User: The target is Gfo/Idh/MocA-like oxidoreductase N-terminal domain-containing protein: MTEQKVRWGVLATGGIAATFTADLVDLPDAEVVAVASRSAEPAKAFAERFGIPRAYGDWESLAYDDGIDVVYVATRTRRTVRRPG

The starting antibody Fv, numbered sequentially along each chain: VH: DVQLQESGPSLVKPSQTLSLTCSVTGDSDLGYLLSWIRKFPGNRLEYMGYVTERGSAIYNPSLKSRISITRDTSKNQYYLDLNSVTTEDTATYYCANKGLLYWGQGTLVTVSA VL: DIVLTQSPATLSVTPGNSVSLSCRASQSVRRDVHWYQQKSHESPRLLIKATSELASGIPSRFSGSGSGTDFTLSINSVETEDFGMYFCQQYRSWPYTFGGGTKLEIK

Structure prediction before any mutation:
Amino acid sequence: MTEQKVRWGVLATGGIAATFTADLVDLPDAEVVAVASRSAEPAKAFAERFGIPRAYGDWESLAYDDGIDVVYVATRTRRTVRRPG
Amino acid sequence: DVQLQESGPSLVKPSQTLSLTCSVTGDSDLGYLLSWIRKFPGNRLEYMGYVTERGSAIYNPSLKSRISITRDTSKNQYYLDLNSVTTEDTATYYCANKGLLYWGQGTLVTVSA
Amino acid sequence: DIVLTQSPATLSVTPGNSVSLSCRASQSVRRDVHWYQQKSHESPRLLIKATSELASGIPSRFSGSGSGTDFTLSINSVETEDFGMYFCQQYRSWPYTFGGGTKLEIK
Repeated sequence: MTEQKVRWGVLATGGIAATFTADLVDLPDAEVVAVASRSAEPAKAFAERFGIPRAYGDWESLAYDDGIDVVYVATRTRRTVRRPG
Repeated sequence: DVQLQESGPSLVKPSQTLSLTCSVTGDSDLGYLLSWIRKFPGNRLEYMGYVTERGSAIYNPSLKSRISITRDTSKNQYYLDLNSVTTEDTATYYCANKGLLYWGQGTLVTVSA
Repeated sequence: DIVLTQSPATLSVTPGNSVSLSCRASQSVRRDVHWYQQKSHESPRLLIKATSELASGIPSRFSGSGSGTDFTLSINSVETEDFGMYFCQQYRSWPYTFGGGTKLEIK
């Protein structure tokens, strides 16, 4: 069945982000489609590690990515933020 | 740098299981999510599936009843098993990371009676 | 599954001229298209990420554009090393799918 997966974006690339992303990529009903950090290099390295197709060097670009259903904010104050399609 | 190398038989009979190995050397971070892709005669490419660093596998629905992708972390090797093959499974098989940045050399598998 | 249709199937060009290759998706993939080059007896090589981002080590004569359903790979001043197959790939929806390819050959 080709059911629609929940498409996740991950904000930040630290250890908490990595742990959460590793959990997400194991789930059959979730897909991590984007990651953002404050600069391009950490985002690109994180994306290569987890096979994430889109990497942003700024947080604002993640907010404009309409391919994301839910954002996990993996900064000092962690939270999940739903995005309208 | 990451290097990927496919190995396995080049000829498989119909109804048997096609079994391939991908050996990964170099930076271990890029070997955690590994994919199998095949290219049919006539240049059609198919993304078969991938396996995660914790061993979960995600398969193309077109293959899910026949395909198994697994890994052995102690050997840094990844395995493709494709059951009940027919001549239509004749293709060049590649392993690659999930983002398809790094590819193995490919191995041609012919399914013939 | 999202079907990607590439045209033309074969494109003959004299080195030094410029070309454009088309990829059309059966439904919107936003900007989630990669392009690959594959020469004879070689593995595919990532050229363009996310519609327009040049992959590391790829010459600047390659460029990509498009959004939604229509995407273009452009090669400015084709060189003899550019001949081979070109594939687009969408990564918007699982399963990820490829176009049927365009063969770039010497005229």

Reply: All structures and binding outcomes here are computed rather than measured.

User: The first step is VH S56D/N97P with VL R30T. S56 grazes target D26, N97 grazes target E48, and R30 salt-bridges target D66. Can I order it without expecting weaker binding?

Reply: No, predicted binding drops, so the start remains the incumbent. No reliable pose emerges. Losing the salt bridge and placing an acid beside target D26 may both hurt.

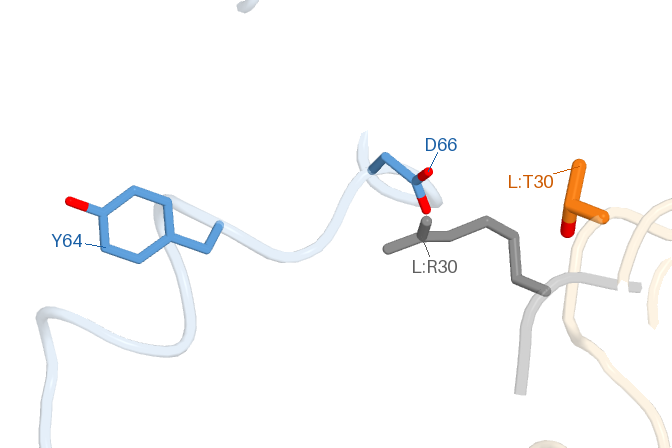
VL R30T near target Y64 and D66, with the old side chain gray, the new orange and the target blue. Throughout, dashed lines are the polar contacts of just the one model drawn; the text follows the consensus of the predictions, so the two can differ.

User: VH L101 rests on target E48, which VH Y102 brushes. Does L101Y/Y102Q improve predicted binding over the incumbent?

Reply: No, it declines. The pose is uncertain, but leucine may fit against E48 better than a bulky ring.

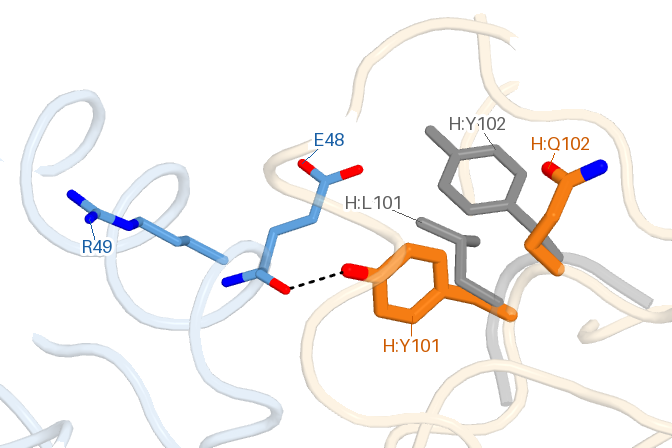
VH L101Y/Y102Q near target E48 and R49.

User: Does VH T52R/L101N weaken predicted binding? T52 packs against and hydrogen-bonds target D26, while L101 meets target E48.

Reply: Yes, greatly, leaving no dependable pose. Arginine may be too long here despite its complementary charge, and asparagine gives up leucine's nonpolar surface.

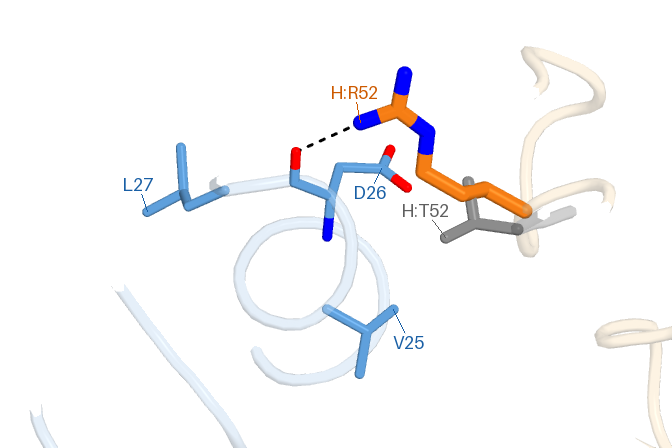
VH T52R near target V25, D26 and L27.

User: VH G31 and Y32 make no lasting target contact. Sort G31F/Y32W by prediction: stronger, weaker or unchanged.

Reply: Stronger, making it the incumbent. W32 lies against target R49, and VL R92 gains a backbone hydrogen bond to target R7. Tryptophan's broad ring suits arginine, though F31 could help indirectly without steady contact.

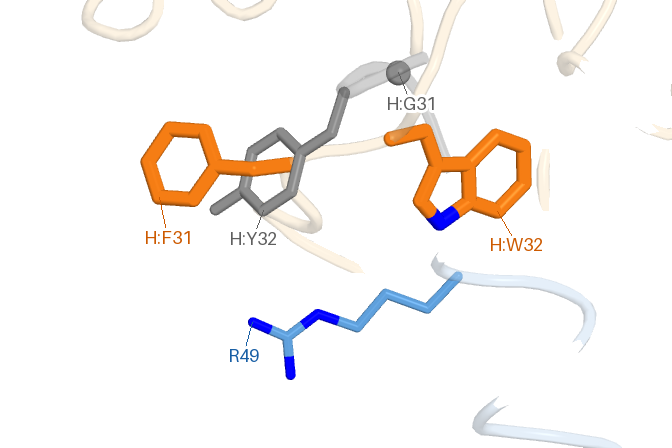
VH G31F/Y32W near target R49.

User: VH T52 touches target V25 and hydrogen-bonds target D26. VL R92 has that backbone bond to target R7, but their positive charges sit close. Does VH T52A with VL R92P improve the modelled fit?

Reply: Yes, predicted binding improves, and both mutations are kept. A52 still packs against V25 and D26, while P92 meets target E31, V33 and P53. VH E53 and R54 gain backbone bonds to D26, although hydrogen bonds to target E48 and R54 disappear. Less repulsion and a snugger VH loop could both contribute.

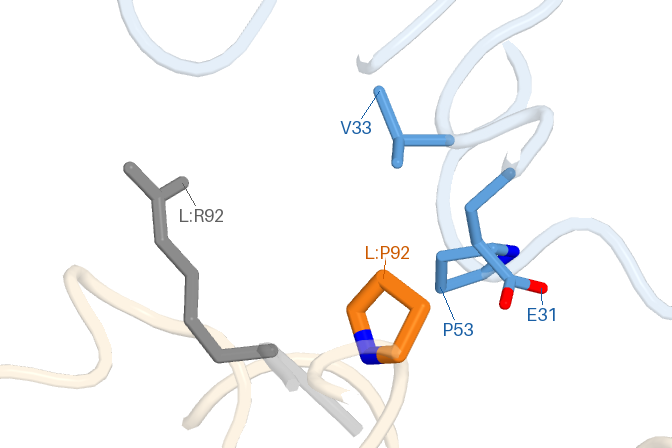
VL R92P near target E31, V33 and P53, with the old binder laid onto the new pose.

User: VH E53 touches target A22, D26 and F50 and salt-bridges R49. VH R54 contacts target T19, A22 and D26 and salt-bridges D23. Is E53P/R54K expected to raise affinity?

Reply: No, little change is expected, so the incumbent stays. P53 meets target V25, and K54 keeps D23 and D26. VH D29 takes over the R49 bridge and VH F31 reaches target A18 and T19, perhaps offsetting the losses.

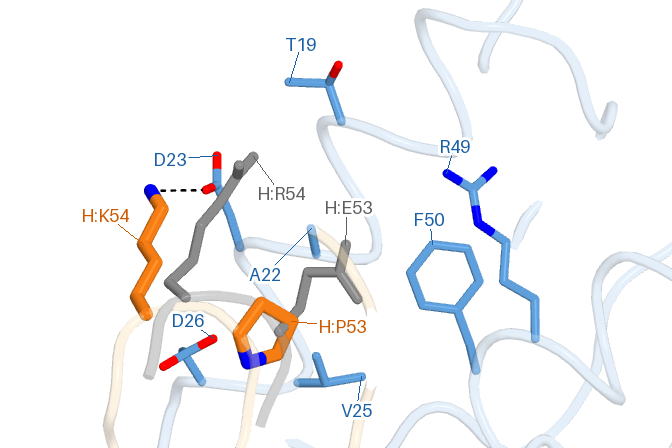
VH E53P/R54K near target T19, A22, D23, V25, D26, R49 and F50.

User: Can I order VH L30R/R54K with VL Y91F without expecting a loss? L30 has no stable contact, R54 spans target T19, A22, D23 and D26, and Y91 rests on target P53.

Reply: No, predicted binding falls. VH R30 salt-bridges target E48 and F91 adds target E31, but K54 loses T19 and A22, and VL K49 and P92 leave target P53. Those losses may outweigh the gains.

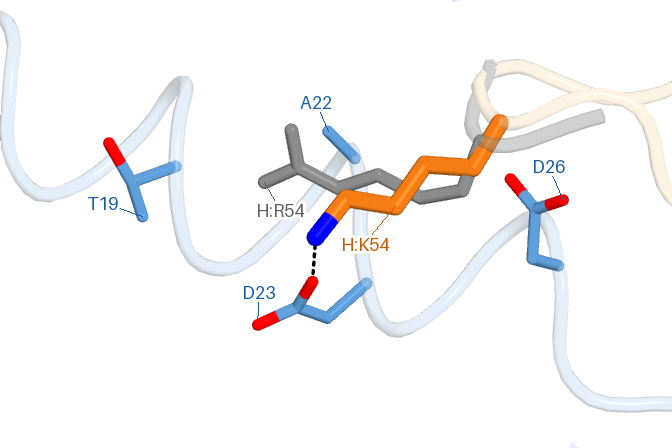
VH R54K near target T19, A22, D23 and D26.

User: VH L33 packs against target V25 and F50, while VH E53 contacts target A22, D26, R49 and F50. Is L33V/E53P predicted to beat the incumbent?

Reply: No, they are on a par, and the incumbent stays. V33 only skims V25, while P53 covers A22 and V25. VH F31 reaches A22 and F50, and VH D29 pairs with R49, so contacts seem merely redistributed.

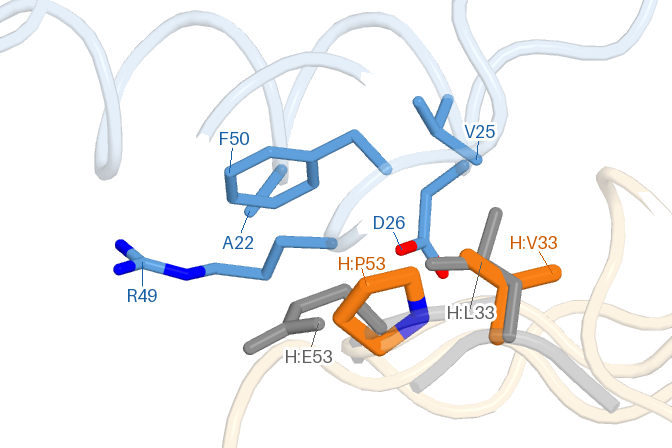
VH L33V/E53P near target A22, V25, D26, R49 and F50.

User: VH S56 now packs against and hydrogen-bonds target D26, and VL H34 grazes target P53. Does VH S56H with VL H34Q weaken predicted binding?

Reply: Yes. H56 preserves serine's contacts, but Q34 and VL K49 both lose target P53. That may be the cost, though histidine's bulk could also matter.

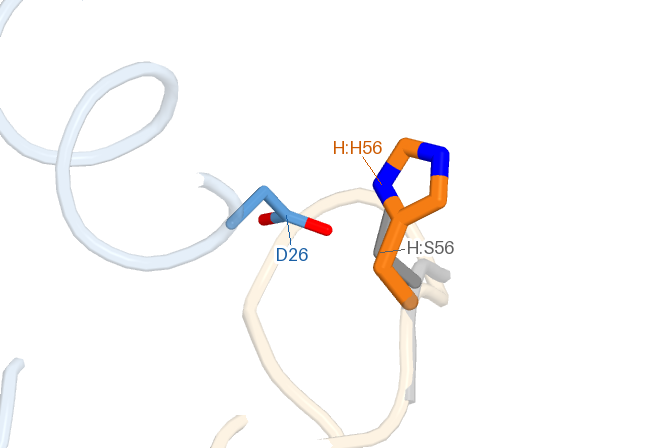
VH S56H near target D26.

User: Sort VH A52F with VL Y96G: predicted stronger, weaker or unchanged? A52 sits against target V25 and D26, and Y96 packs against and hydrogen-bonds target E31.

Reply: Much weaker, with no trustworthy pose. Phenylalanine, like arginine, probably crowds VH 52, while glycine removes the ring and hydroxyl that held E31.

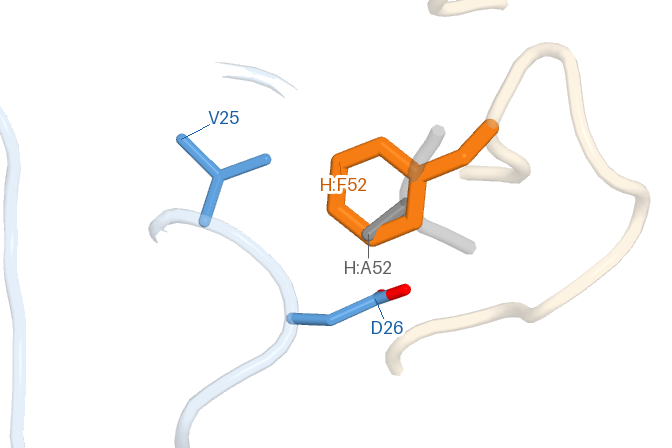
VH A52F near target V25 and D26.

User: VH Y50 skims target K5, V25 and E31. VL R30 now touches target G67, near the like-charged R7. Does VH Y50K with VL R30Q improve the modelled fit?

Reply: No, predicted binding worsens sharply and the pose is unresolved. Lysine might repel target K5, while glutamine forfeits attraction to target D66.

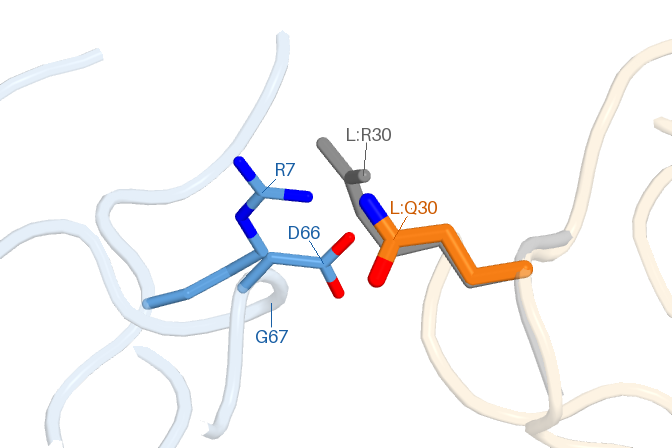
VL R30Q near target R7, D66 and G67, with the variant laid onto the earlier pose.

User: Is VL R30S/D32G expected to increase affinity? R30 lies by target R7 and G67, and D32 salt-bridges target R54.

Reply: No, a large decrease is expected. S30 only brushes target R7, D66 and G67, and G32 loses contact. The pose shifts, with VL K49 and P92 leaving target P53, suggesting that one or both charges anchor VL.

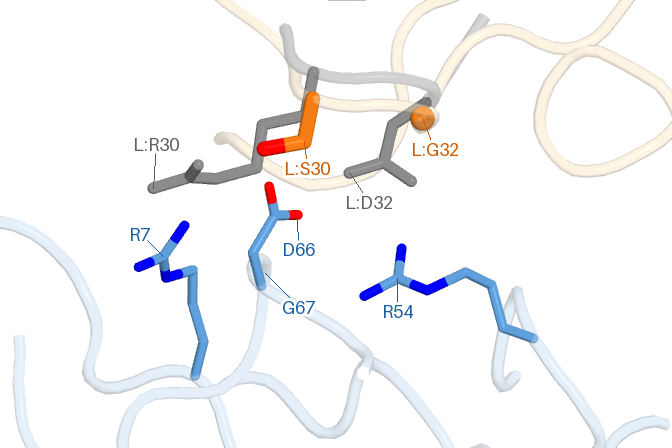
VL R30S/D32G near target R7, R54, D66 and G67.

User: Can I order VH L30R with VL Y91F without expecting weaker binding? L30 still lacks steady contact, and Y91 touches target P53.

Reply: Yes, predicted binding improves, giving a new incumbent. VH R30 salt-bridges target E48, plausibly the gain, while F91 keeps P53. This pair fared worse with VH R54K added, implicating lysine in that setting.

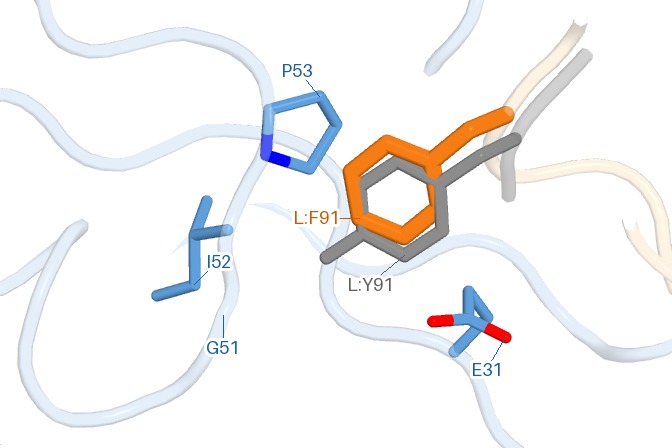
VL Y91F near target E31, G51, I52 and P53.

User: VL R30 salt-bridges target D66, touches G67 and sits near R7. VL F91 rests on target P53. Does R30Y/F91N improve predicted binding over the incumbent?

Reply: No, it declines. Y30 spreads across target R54, D65, D66 and G67, bonding to D66's backbone, but N91 only grazes target G51 and P53. New bonds from VH K98 and VL K49 to the target backbone apparently cannot replace the salt bridge and ring packing.

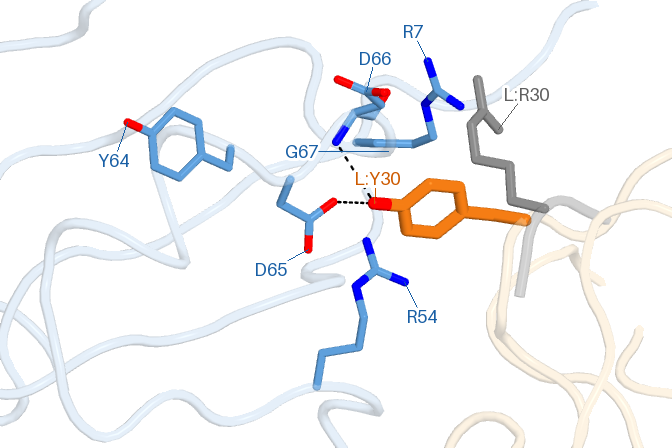
VL R30Y near target R7, R54, Y64, D65, D66 and G67.

User: Does VH L33V/E53P/R54K weaken predicted binding? L33 touches target V25 and F50, E53 contacts target A22, D26, R49 and F50, and R54 holds target D23 and D26.

Reply: No, it strengthens it, and all are kept. V33 retains V25 and F50, P53 covers A22, V25 and F50, and K54 keeps D23 and D26. VH W32 adds F50 and a backbone bond to R49, while VH S56 bonds to D26's backbone. Subsets were neutral on an earlier incumbent, so the gain may need the combination or the newer background. VH R54 had already lost T19 and A22 here, perhaps making lysine less costly.

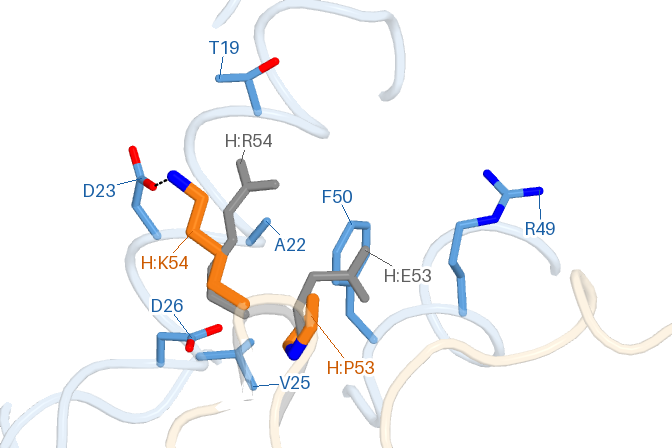
VH E53P/R54K near target T19, A22, D23, V25, D26, R49 and F50.

User: Which design is best overall, and what does this target want?

Reply: This last incumbent, predicted to bind far better than the start, with a confident interface: VH: DVQLQESGPSLVKPSQTLSLTCSVTGDSDRFWVLSWIRKFPGNRLEYMGYVAPKGSAIYNPSLKSRISITRDTSKNQYYLDLNSVTTEDTATYYCANKGLLYWGQGTLVTVSA VL: DIVLTQSPATLSVTPGNSVSLSCRASQSVRRDVHWYQQKSHESPRLLIKATSELASGIPSRFSGSGSGTDFTLSINSVETEDFGMYFCQQFPSWPYTFGGGTKLEIK

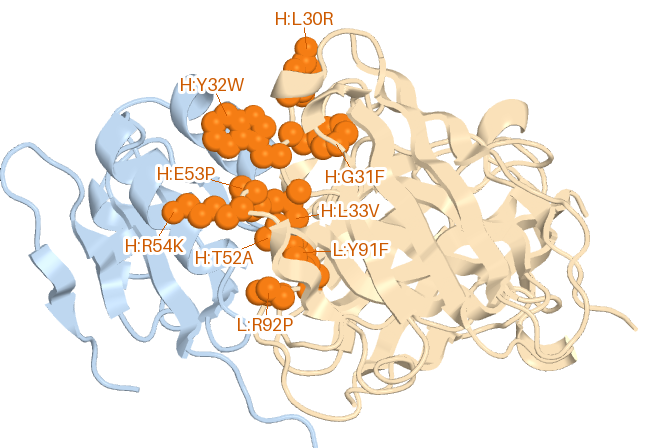
The final complex, with the target pale blue, the binder pale orange and changed side chains as orange spheres.

The predictions favor compact VH A52, V33 and P53 against the target patch of A22, V25 and F50, with aromatic VH W32 over R49 and F50. Target D23 takes a positive VH 54, and D26 takes hydrogen bonds from VH 54 to 56. VH L101 and Y102 cover target E48, with a positive VH 30 apparently helpful nearby.

In VL, they favor nonpolar F91 and P92 on target P53, Y96 on target E31, R30 facing target D65 and D66, and D32 paired with target R54.

They disfavor bulk at VH 52, replacing VH L101 or S56, and stripping VL of those charges or rings. Because mutations came in groups, most single-position preferences remain inferences.